# Fitting a nanobody to a DUF5615 family PIN-like protein

How does a binder cover a patch of hydrocarbon when charged groups lie right beside it? This site on the DUF5615 family PIN-like protein from Thermomicrobium sp. presents leucine, valine, alanine and proline on helices and a connecting loop, among glutamate, aspartate and arginine. Nonpolar surfaces generally gain from being buried, while charges pay for losing their water unless they find a partner.

The target sequence is: MQRTAGSPHVLAFLRDESAPKPLADWLERRGHRVVSLTELLPPGSPDDAVVAVAAREALIVLTCDQHFRDRQRHQHVAFLVLDIRPPQELIAIMERVVELIEAHSSWCQRNDHPFRATLTRNKYTVCR

The starting nanobody (VHH) is: EVQLVESGGGLVQAGGSLRLSCVASGITLSTLANAWYRQPPGNERDWVATITRTNPAYADSVKGRFTVSRDNAKNTLYLQMNSLEPEDTATYYCWDSTAEIWGQGTLVTVSS

Predicted structure:
């Protein structure tokens, strides 16, 4: 068992416009990495571009857009899909489950599995 | 003025090759991200390829046939297009993430 002293798992997200900025700011203040979509792709880029770039950059797509769950097109996509909610509600939900998300992401990395999950109706669900 | 200028388009037979160039002037090309998009006649602009600081990413339809690269010394982004098909007919545009601008496009026509 490898140990890295004082280094908790750091999440790395690619955020589209549907995931609110205050949530991204909250994640960054907690020490996680959040890349805005427009840093890597033009505005309005198709889902194919977003998924491909996220895969090459090892980023988890952070979005409220449910169609990112469509695995017939994107077999290797990593995602965290949220409900559309006021940003403060999303942050409150995230505060309750972020340690589960961090542990789940660490497990995915160790086992070479894409991170796939939803956070809807106050429920964190691991997706296949 | 700040601009990106694409060149290298033209008429080519199916199975042929073309190399597109995108020269930046008034700015240095981003070292963060650059992209190629294409707009087929009568259709919306489609993603082709993105190059970041790490590895490039490609649309499934061009994977294995197209290669994006960047030459920082020449301030130029390239798209090498091999095994061209009629479905590749489009106006090709380059994009720079830092300046958040597009080029004006270069037309590629692939005949049967």
């Amino acid at each position: 068992m490898q140990r890295t002293a004082g280094s908790p798992h750091v999440l790395a997200f690619l955020r589209d416009e549907s995931a609110p900025k205050p949530l991204a700011d909250w994640l960054e203040r907690r020490g996680h990495r959040v890349v805005s979509l427009t840093e890597l792709l033009p505005p309005g880029s198709p889902d194919d571009a977003v998924v491909a770039v996220a895969a090459r950059e090892a980023l988890i797509v952070l979005t409220c857009d449910q169609h990112f769950r469509d695995r017939q097109r994107h077999q290797h996509v990593a995602f965290l899909v949220l409900d559309i909610r006021p940003p403060q509600e999303l942050i409150a939900i995230m505060e309750r489950v972020v340690e589960l998300i961090e542990a789940h992401s660490s497990w995915c990395q160790r086992n070479d599995h894409p991170f796939r999950a939803t956070l809807t109706r106050n429920k964190y669900t691991v997706c296949r | 003025e700040v601009q990106l200028v694409e060149s290298g388009g033209g008429l080519v037979q199916a199975g042929g090759s073309l190399r597109l160039s995108c020269v930046a002037s008034g700015i240095t090309l981003s070292t963060l991200a650059n992209a190629w998009y294409r707009q087929p006649p009568g259709n919306e602009r489609d993603w082709v390829a993105t190059i970041t600081r790490t590895n490039p990413a490609y649309a499934d339809s061009v994977k294995g046939r197209f290669t994006v690269s960047r030459d920082n010394a020449k301030n130029t982004l390239y798209l090498q297009m091999n095994s061209l098909e009629p479905e590749d007919t489009a106006t090709y545009y380059c994009w720079d993430s830092t300046a958040e601008i597009w080029g004006q496009g270069t037309l590629v026509t692939v005949s049967s």

Every structure and binding effect described here, however believable, is computed and not measured. Residues are numbered sequentially along each chain, without an antibody numbering scheme. Each variant is made from the template, meaning the best design so far, and is compared with it.

## 1. Thr50Met

Thr50, in the binder's CDR2, rests against the target's Leu41 and Val53. Would methionine, longer and less polar, suit these neighbors?

Predicted affinity decreases sharply, and the template keeps threonine. The variant has no reliable bound arrangement, so its contacts cannot be read. Perhaps the longer chain needs more room than this position offers.

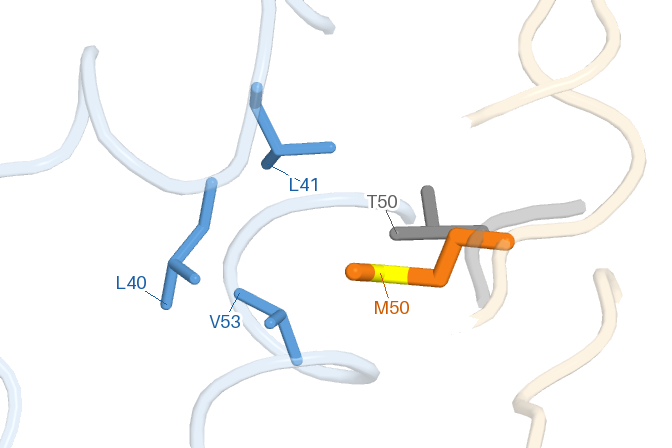
Thr50Met, with the old side chain in gray, the new one in orange, and target residues Leu40, Leu41 and Val53 in blue. Throughout, dashed lines are the polar contacts of just the one model drawn; the text follows the consensus of the predictions, so the two can differ.

## 2. Ala33Leu

The binder's Ala33, in CDR1, touches the target's Leu40. What happens when its methyl group grows into a leucine side chain?

A large decrease in predicted affinity follows, and alanine stays. The nanobody can no longer be placed with confidence. If the surfaces already meet closely here, extra carbons would push them apart.

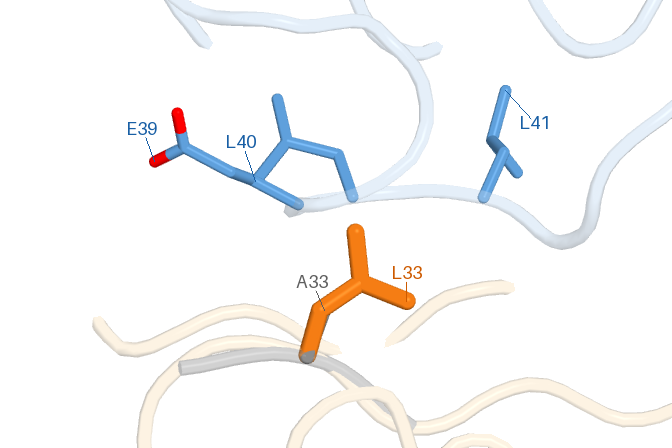
Ala33Leu overlaid on the template's pose, with target residues Glu39, Leu40 and Leu41.

## 3. Thr50Ala

Could the binder use a smaller residue, alanine, where Thr50 meets the target's Leu41 and Val53?

Predicted affinity again decreases greatly, leaving the template as it is. No dependable complex emerges. Alanine lacks threonine's methyl and hydroxyl branches and may leave a gap, which suggests that this position needs a particular shape.

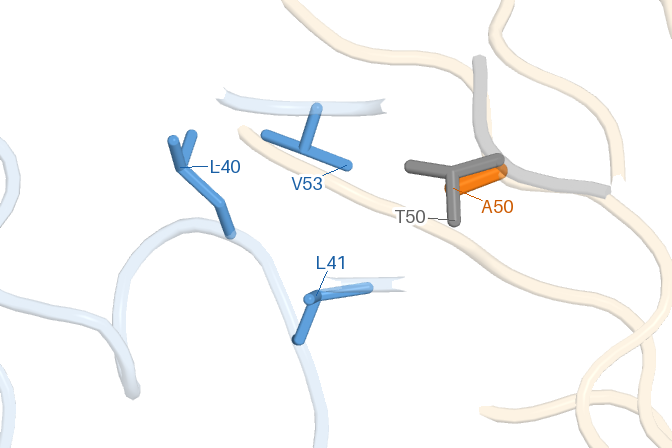
Thr50Ala beside the target's Leu40, Leu41 and Val53.

## 4. Ala57Arg

Ala57 of the binder's CDR2 lies against Ala52 and Val53 on a target helix. How does a long, positively charged arginine fare there?

It brings a steep decrease in predicted affinity and is set aside. The bound geometry is uncertain, but a bulky, charged group plausibly fits poorly on this nonpolar surface, especially with the target's Arg56 nearby.

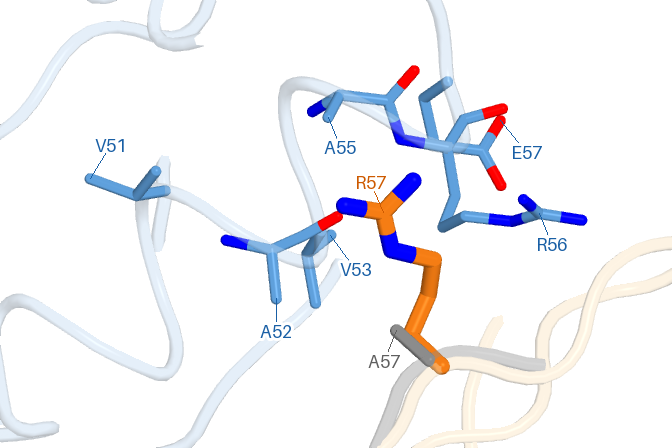
Ala57Arg superimposed on the template's pose, with target residues including Ala52, Val53, Arg56 and Glu57.

## 5. Trp95Tyr

In CDR3, the binder's Trp95 covers the target's Leu40, Leu41 and Pro42, where a helix gives way to a loop. Can tyrosine, also aromatic, do the same job?

Predicted affinity decreases markedly, so tryptophan remains. No convincing binding mode is found. Tyrosine's smaller ring probably covers less of the patch, and it brings a hydroxyl into nonpolar company.

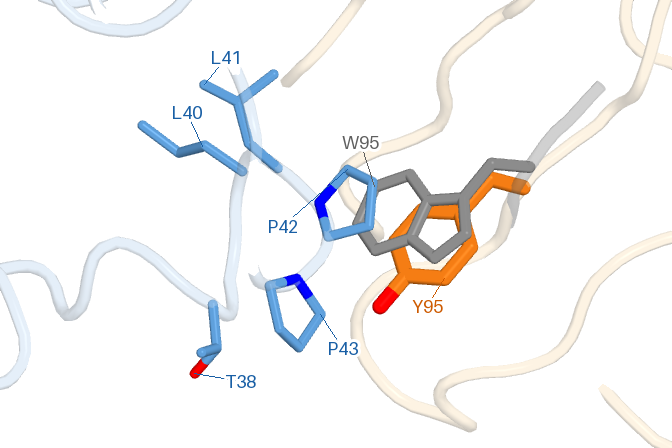
Trp95Tyr with the target's Thr38, Leu40, Leu41, Pro42 and Pro43.

## 6. Tyr58Gln

The binder's Tyr58, in CDR2, only grazes the target's Ala52. Does exchanging its ring for the flexible amide of glutamine matter?

Predicted affinity is about the same, and the template is retained. Gln58 makes no lasting contact with the target. Elsewhere, binder Thr52 gains contact with target Leu40, and binder Ala57 loses contact with target Val53. The target's Glu57 gains a hydrogen bond from binder Asn55 and loses the one from binder Thr54. These shifts may roughly cancel.

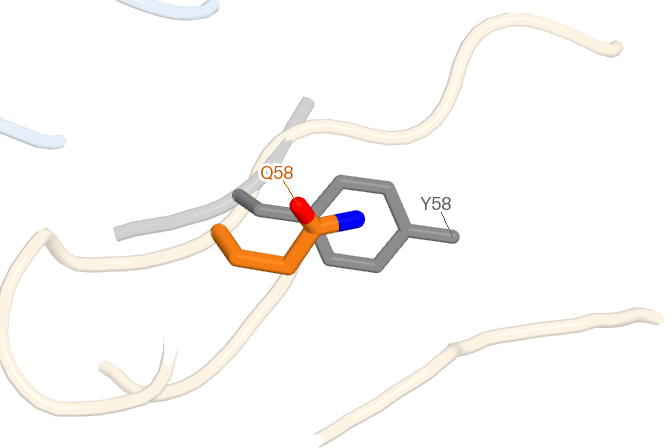
Tyr58Gln, with no target residue near enough to be drawn.

## 7. Tyr58Leu

What if the binder's Tyr58, with its glancing contact on target Ala52, becomes a nonpolar leucine instead?

There is little change in predicted affinity, and tyrosine stays. Leu58 does not engage the target steadily either. Since polar and nonpolar replacements fare alike, this side chain seems to contribute little to the interface.

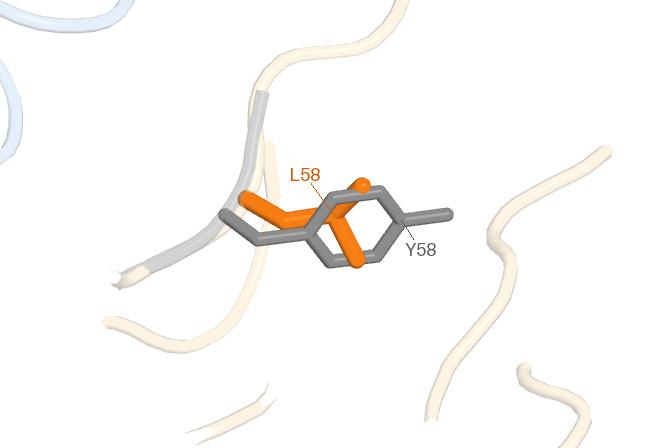
Tyr58Leu, with no target residue within drawing range.

## 8. Ala57Tyr

Would an uncharged tyrosine ring serve in place of the binder's Ala57, against the target's Ala52 and Val53?

The decrease in predicted affinity is large, and the substitution is dropped. With no trustworthy complex to inspect, we can only infer a cause. Tyrosine and arginine differ in charge but are both large, which points to excess bulk.

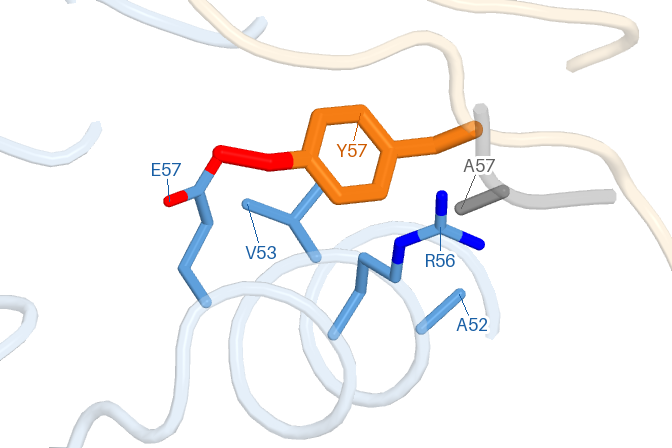
Ala57Tyr alongside target residues Ala52, Val53, Arg56 and Glu57.

## 9. Ala33Phe

The binder's Ala33 offers the target's Leu40 a methyl group. What does the flat face of phenylalanine do in its place?

Predicted affinity decreases steeply, and the template is unchanged. The variant finds no well-defined seat on the target. A ring and a branched chain now give the same result, as would be expected if space here is tight.

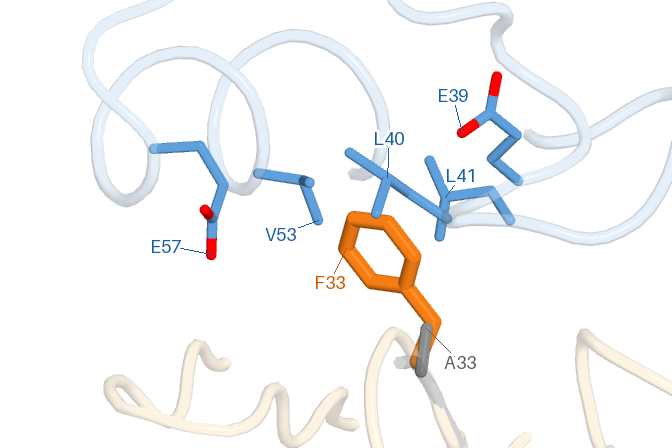
Ala33Phe placed on the template's pose, with the target's Glu39, Leu40, Leu41, Val53 and Glu57.

## 10. Trp95Leu

Leucines often pack well together. Can one replace the binder's Trp95 over the target's Leu40, Leu41 and Pro42?

This variant shows a large decrease in predicted affinity and is not kept. Its placement on the target is unresolved. Leucine preserves hydrophobic character but probably lacks the breadth to span these residues.

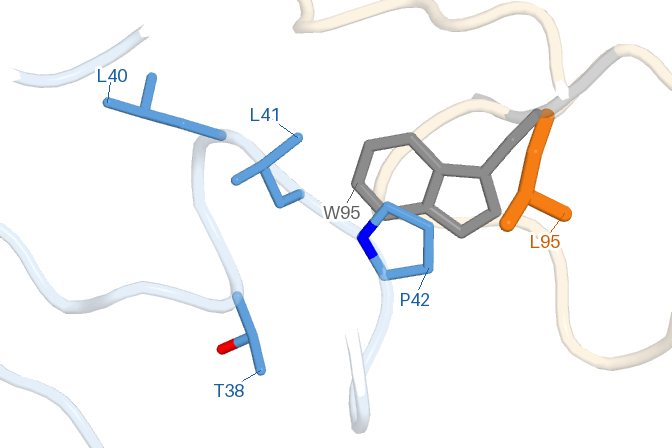
Trp95Leu overlaid on the template's pose, with target residues Thr38, Leu40, Leu41 and Pro42.

## 11. Ser97Tyr

Ser97, in the binder's CDR3, just brushes the target's Thr38 and Glu39. What comes of tyrosine, which carries a hydroxyl much farther out?

Predicted affinity decreases strongly, so serine is retained. No credible bound structure results. A lightly touching residue need not have free space around it, and the ring may crowd the target or disturb its own loop.

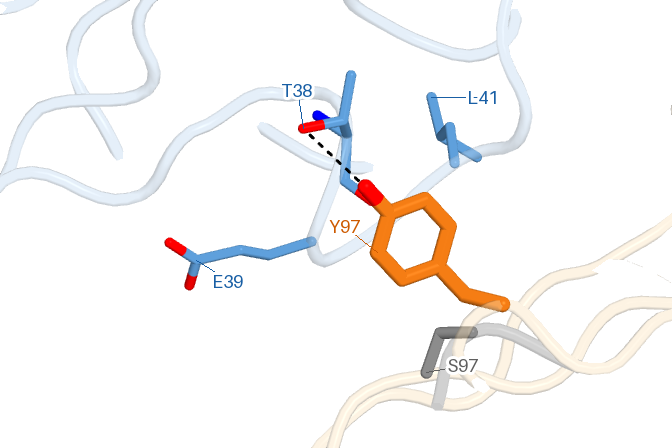
Ser97Tyr near the target's Thr38, Glu39 and Leu41.

## 12. Asn55Arg

The binder's Asn55, in CDR2, leans on the target's Arg56. How does the interface respond when it too becomes arginine?

Predicted affinity holds roughly level, and the template keeps asparagine. The new Arg55 puts its positive charge close to that of target Arg56. Water and side-chain flexibility may soften the repulsion.

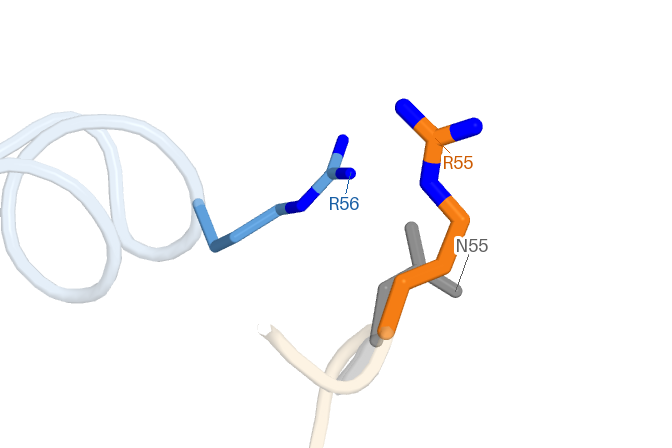
Asn55Arg with the target's Arg56.

## 13. Ser97Thr

Threonine keeps serine's hydroxyl and adds a methyl group. What does that do at the binder's Ser97, in faint contact with target Thr38 and Glu39?

Predicted affinity decreases sharply, and serine stays. The variant has no reliable docked position, and the original light contacts do not explain so large an effect. Branching next to the backbone might alter the shape of CDR3.

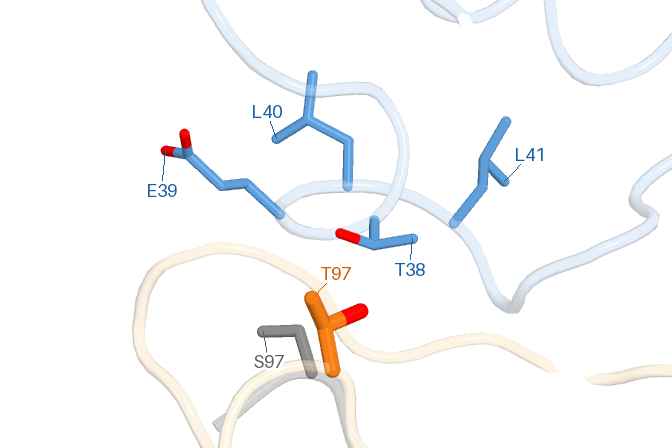
Ser97Thr superimposed on the template's pose, with target residues Thr38, Glu39, Leu40 and Leu41.

## 14. Thr50Tyr

Tyrosine, like threonine, combines a hydroxyl with nonpolar surface. Can it stand in for the binder's Thr50 against target Leu41 and Val53?

The result is a large decrease in predicted affinity, and the template stands. No clear binding mode appears. The ring is probably too big for this space, and it would put the hydroxyl somewhere quite different.

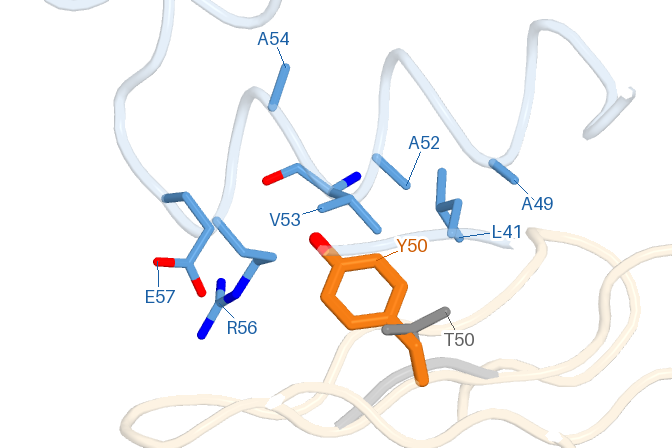
Thr50Tyr set on the template's pose, with target residues including Leu41, Ala49, Ala52 and Val53.

## 15. Trp95Phe

Phenylalanine offers an aromatic ring with no hydroxyl. How does it compare with the binder's Trp95 on target Leu40, Leu41 and Pro42?

Predicted affinity decreases greatly, and tryptophan is kept. The complex is again uncertain. Tyrosine's hydroxyl therefore cannot be the whole explanation at this position, and the likelier common cause is loss of the broad indole ring system.

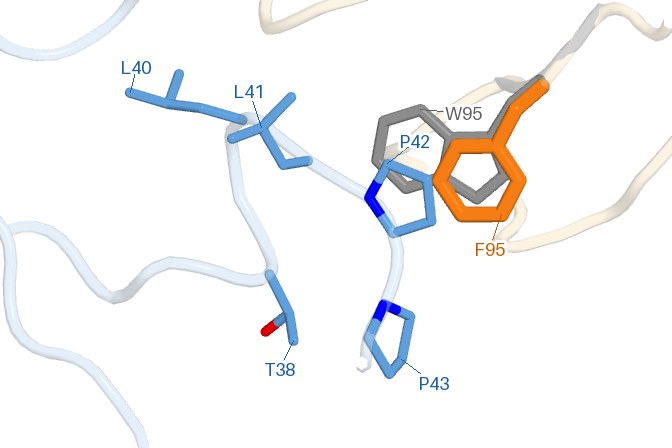
Trp95Phe beside target residues Thr38, Leu40, Leu41, Pro42 and Pro43.

## 16. Thr54Asn

Thr54, in the binder's CDR2, forms a hydrogen bond with the target's Glu57. What follows when asparagine's amide replaces its hydroxyl and methyl?

Predicted affinity increases, and this variant becomes the template. Yet Asn54 has no persistent contact with the target, so the contacts do not account for the gain. Asparagine readily adopts turn conformations that are awkward for threonine, and it may help the loop settle.

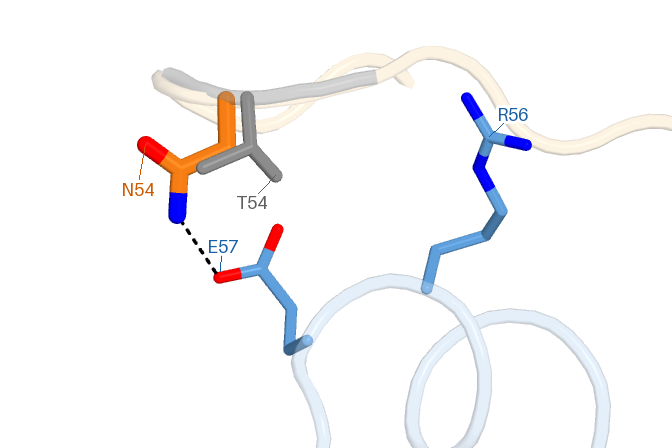
Thr54Asn with the target's Arg56 and Glu57.

## 17. Thr50Asp

In the template carrying Asn54, the binder's Thr50 still meets target Leu41 and Val53. Would aspartate, similar in size but negatively charged, fit there?

Predicted affinity decreases by a wide margin, and threonine remains. The nanobody cannot be positioned reliably. A carboxylate against these nonpolar side chains would presumably give up its water without gaining a partner.

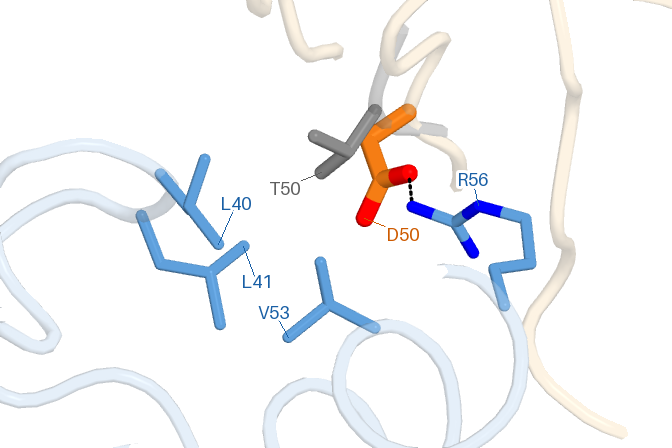
Thr50Asp among target residues Leu40, Leu41, Val53 and Arg56.

## 18. Ala57Val

What about valine, compact and branched, where the binder's Ala57 touches the target's Ala52 and Val53?

An increase in predicted affinity brings Val57 into the template alongside Asn54. Valine keeps those contacts and also reaches target Arg56, although the backbone hydrogen bond from binder Pro56 to that arginine is lost. There appears to be room for a little more hydrocarbon, though not for arginine or tyrosine.

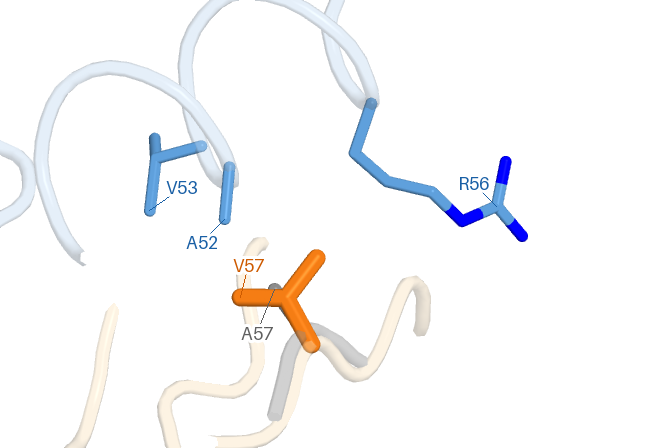
Ala57Val next to the target's Ala52, Val53 and Arg56.

## 19. Thr52Ile

The binder's Thr52, in CDR2, lies against the target's Glu57 and forms a hydrogen bond with it. Isoleucine is similarly branched, but larger and without a hydroxyl. How does that exchange turn out?

Predicted affinity increases, and Ile52 joins the template. It still touches target Glu57 and now also meets target Leu40 and Val53. The hydroxyl's hydrogen bond disappears, as does one that binder Asn55 makes to the same glutamate in the preceding template. The added nonpolar packing probably outweighs bonds for which water can compete.

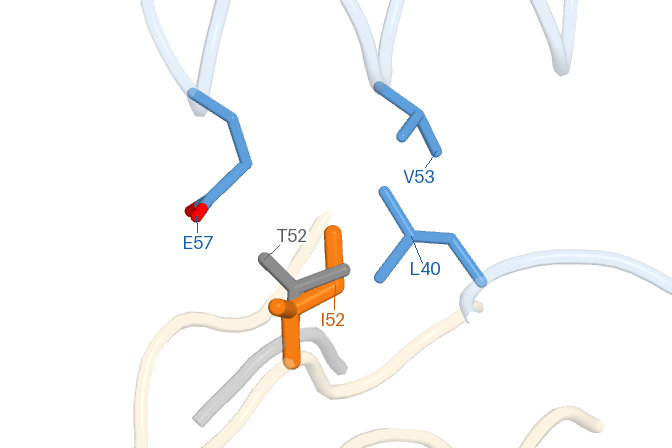
Thr52Ile with target residues Leu40, Val53 and Glu57.

## The resulting design

The best design carries Thr54Asn/Ala57Val/Thr52Ile, all in CDR2. Its predicted affinity is far above that of the starting nanobody, and its interface is modelled with confidence.

Its sequence is: EVQLVESGGGLVQAGGSLRLSCVASGITLSTLANAWYRQPPGNERDWVATIIRNNPVYADSVKGRFTVSRDNAKNTLYLQMNSLEPEDTATYYCWDSTAEIWGQGTLVTVSS

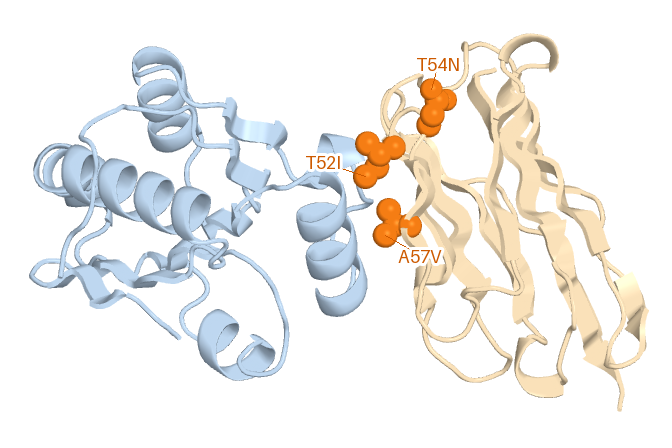
The whole final complex, with the target in pale blue, the binder in pale orange, and side chains that differ from the start as orange spheres.

## What does this target want from a binder?

The predictions favor a closely fitted cover for the target's Leu40, Leu41, Pro42 and Val53. On the binder, that means a broad tryptophan at 95, a small alanine at 33 and a compact, uncharged threonine at 50.

The framework also takes part, though no variant tests it. Binder Tyr37 and Trp102 meet target Pro42, with Tyr37 also hydrogen-bonding to target Ser45, and binder Trp47 lies across the target's Pro46, Asp48, Ala49 and Ala52.

Next to this center, the predictions favor modest, branched hydrocarbons: isoleucine at binder position 52 and valine at 57, the latter resting on target Ala52 and Arg56 in the final model. They also prefer asparagine at binder position 54, for reasons that may lie in the loop itself. Polar contacts remain around the patch. Binder Ser97 hydrogen-bonds to the backbone of target Glu39, and binder Arg53 forms a salt bridge with target Glu57 while lying near the like charge of target Arg33.

The changes to avoid in the binder, on these predictions, are bulk at 33, anything larger than serine at 97, long or aromatic side chains at 57, smaller substitutes for Trp95, and a different size or charge at 50. The substitutions tried at 55 and 58 make little difference. The favored design keeps its central fit and adds nonpolar surface in small steps beside the target's helix.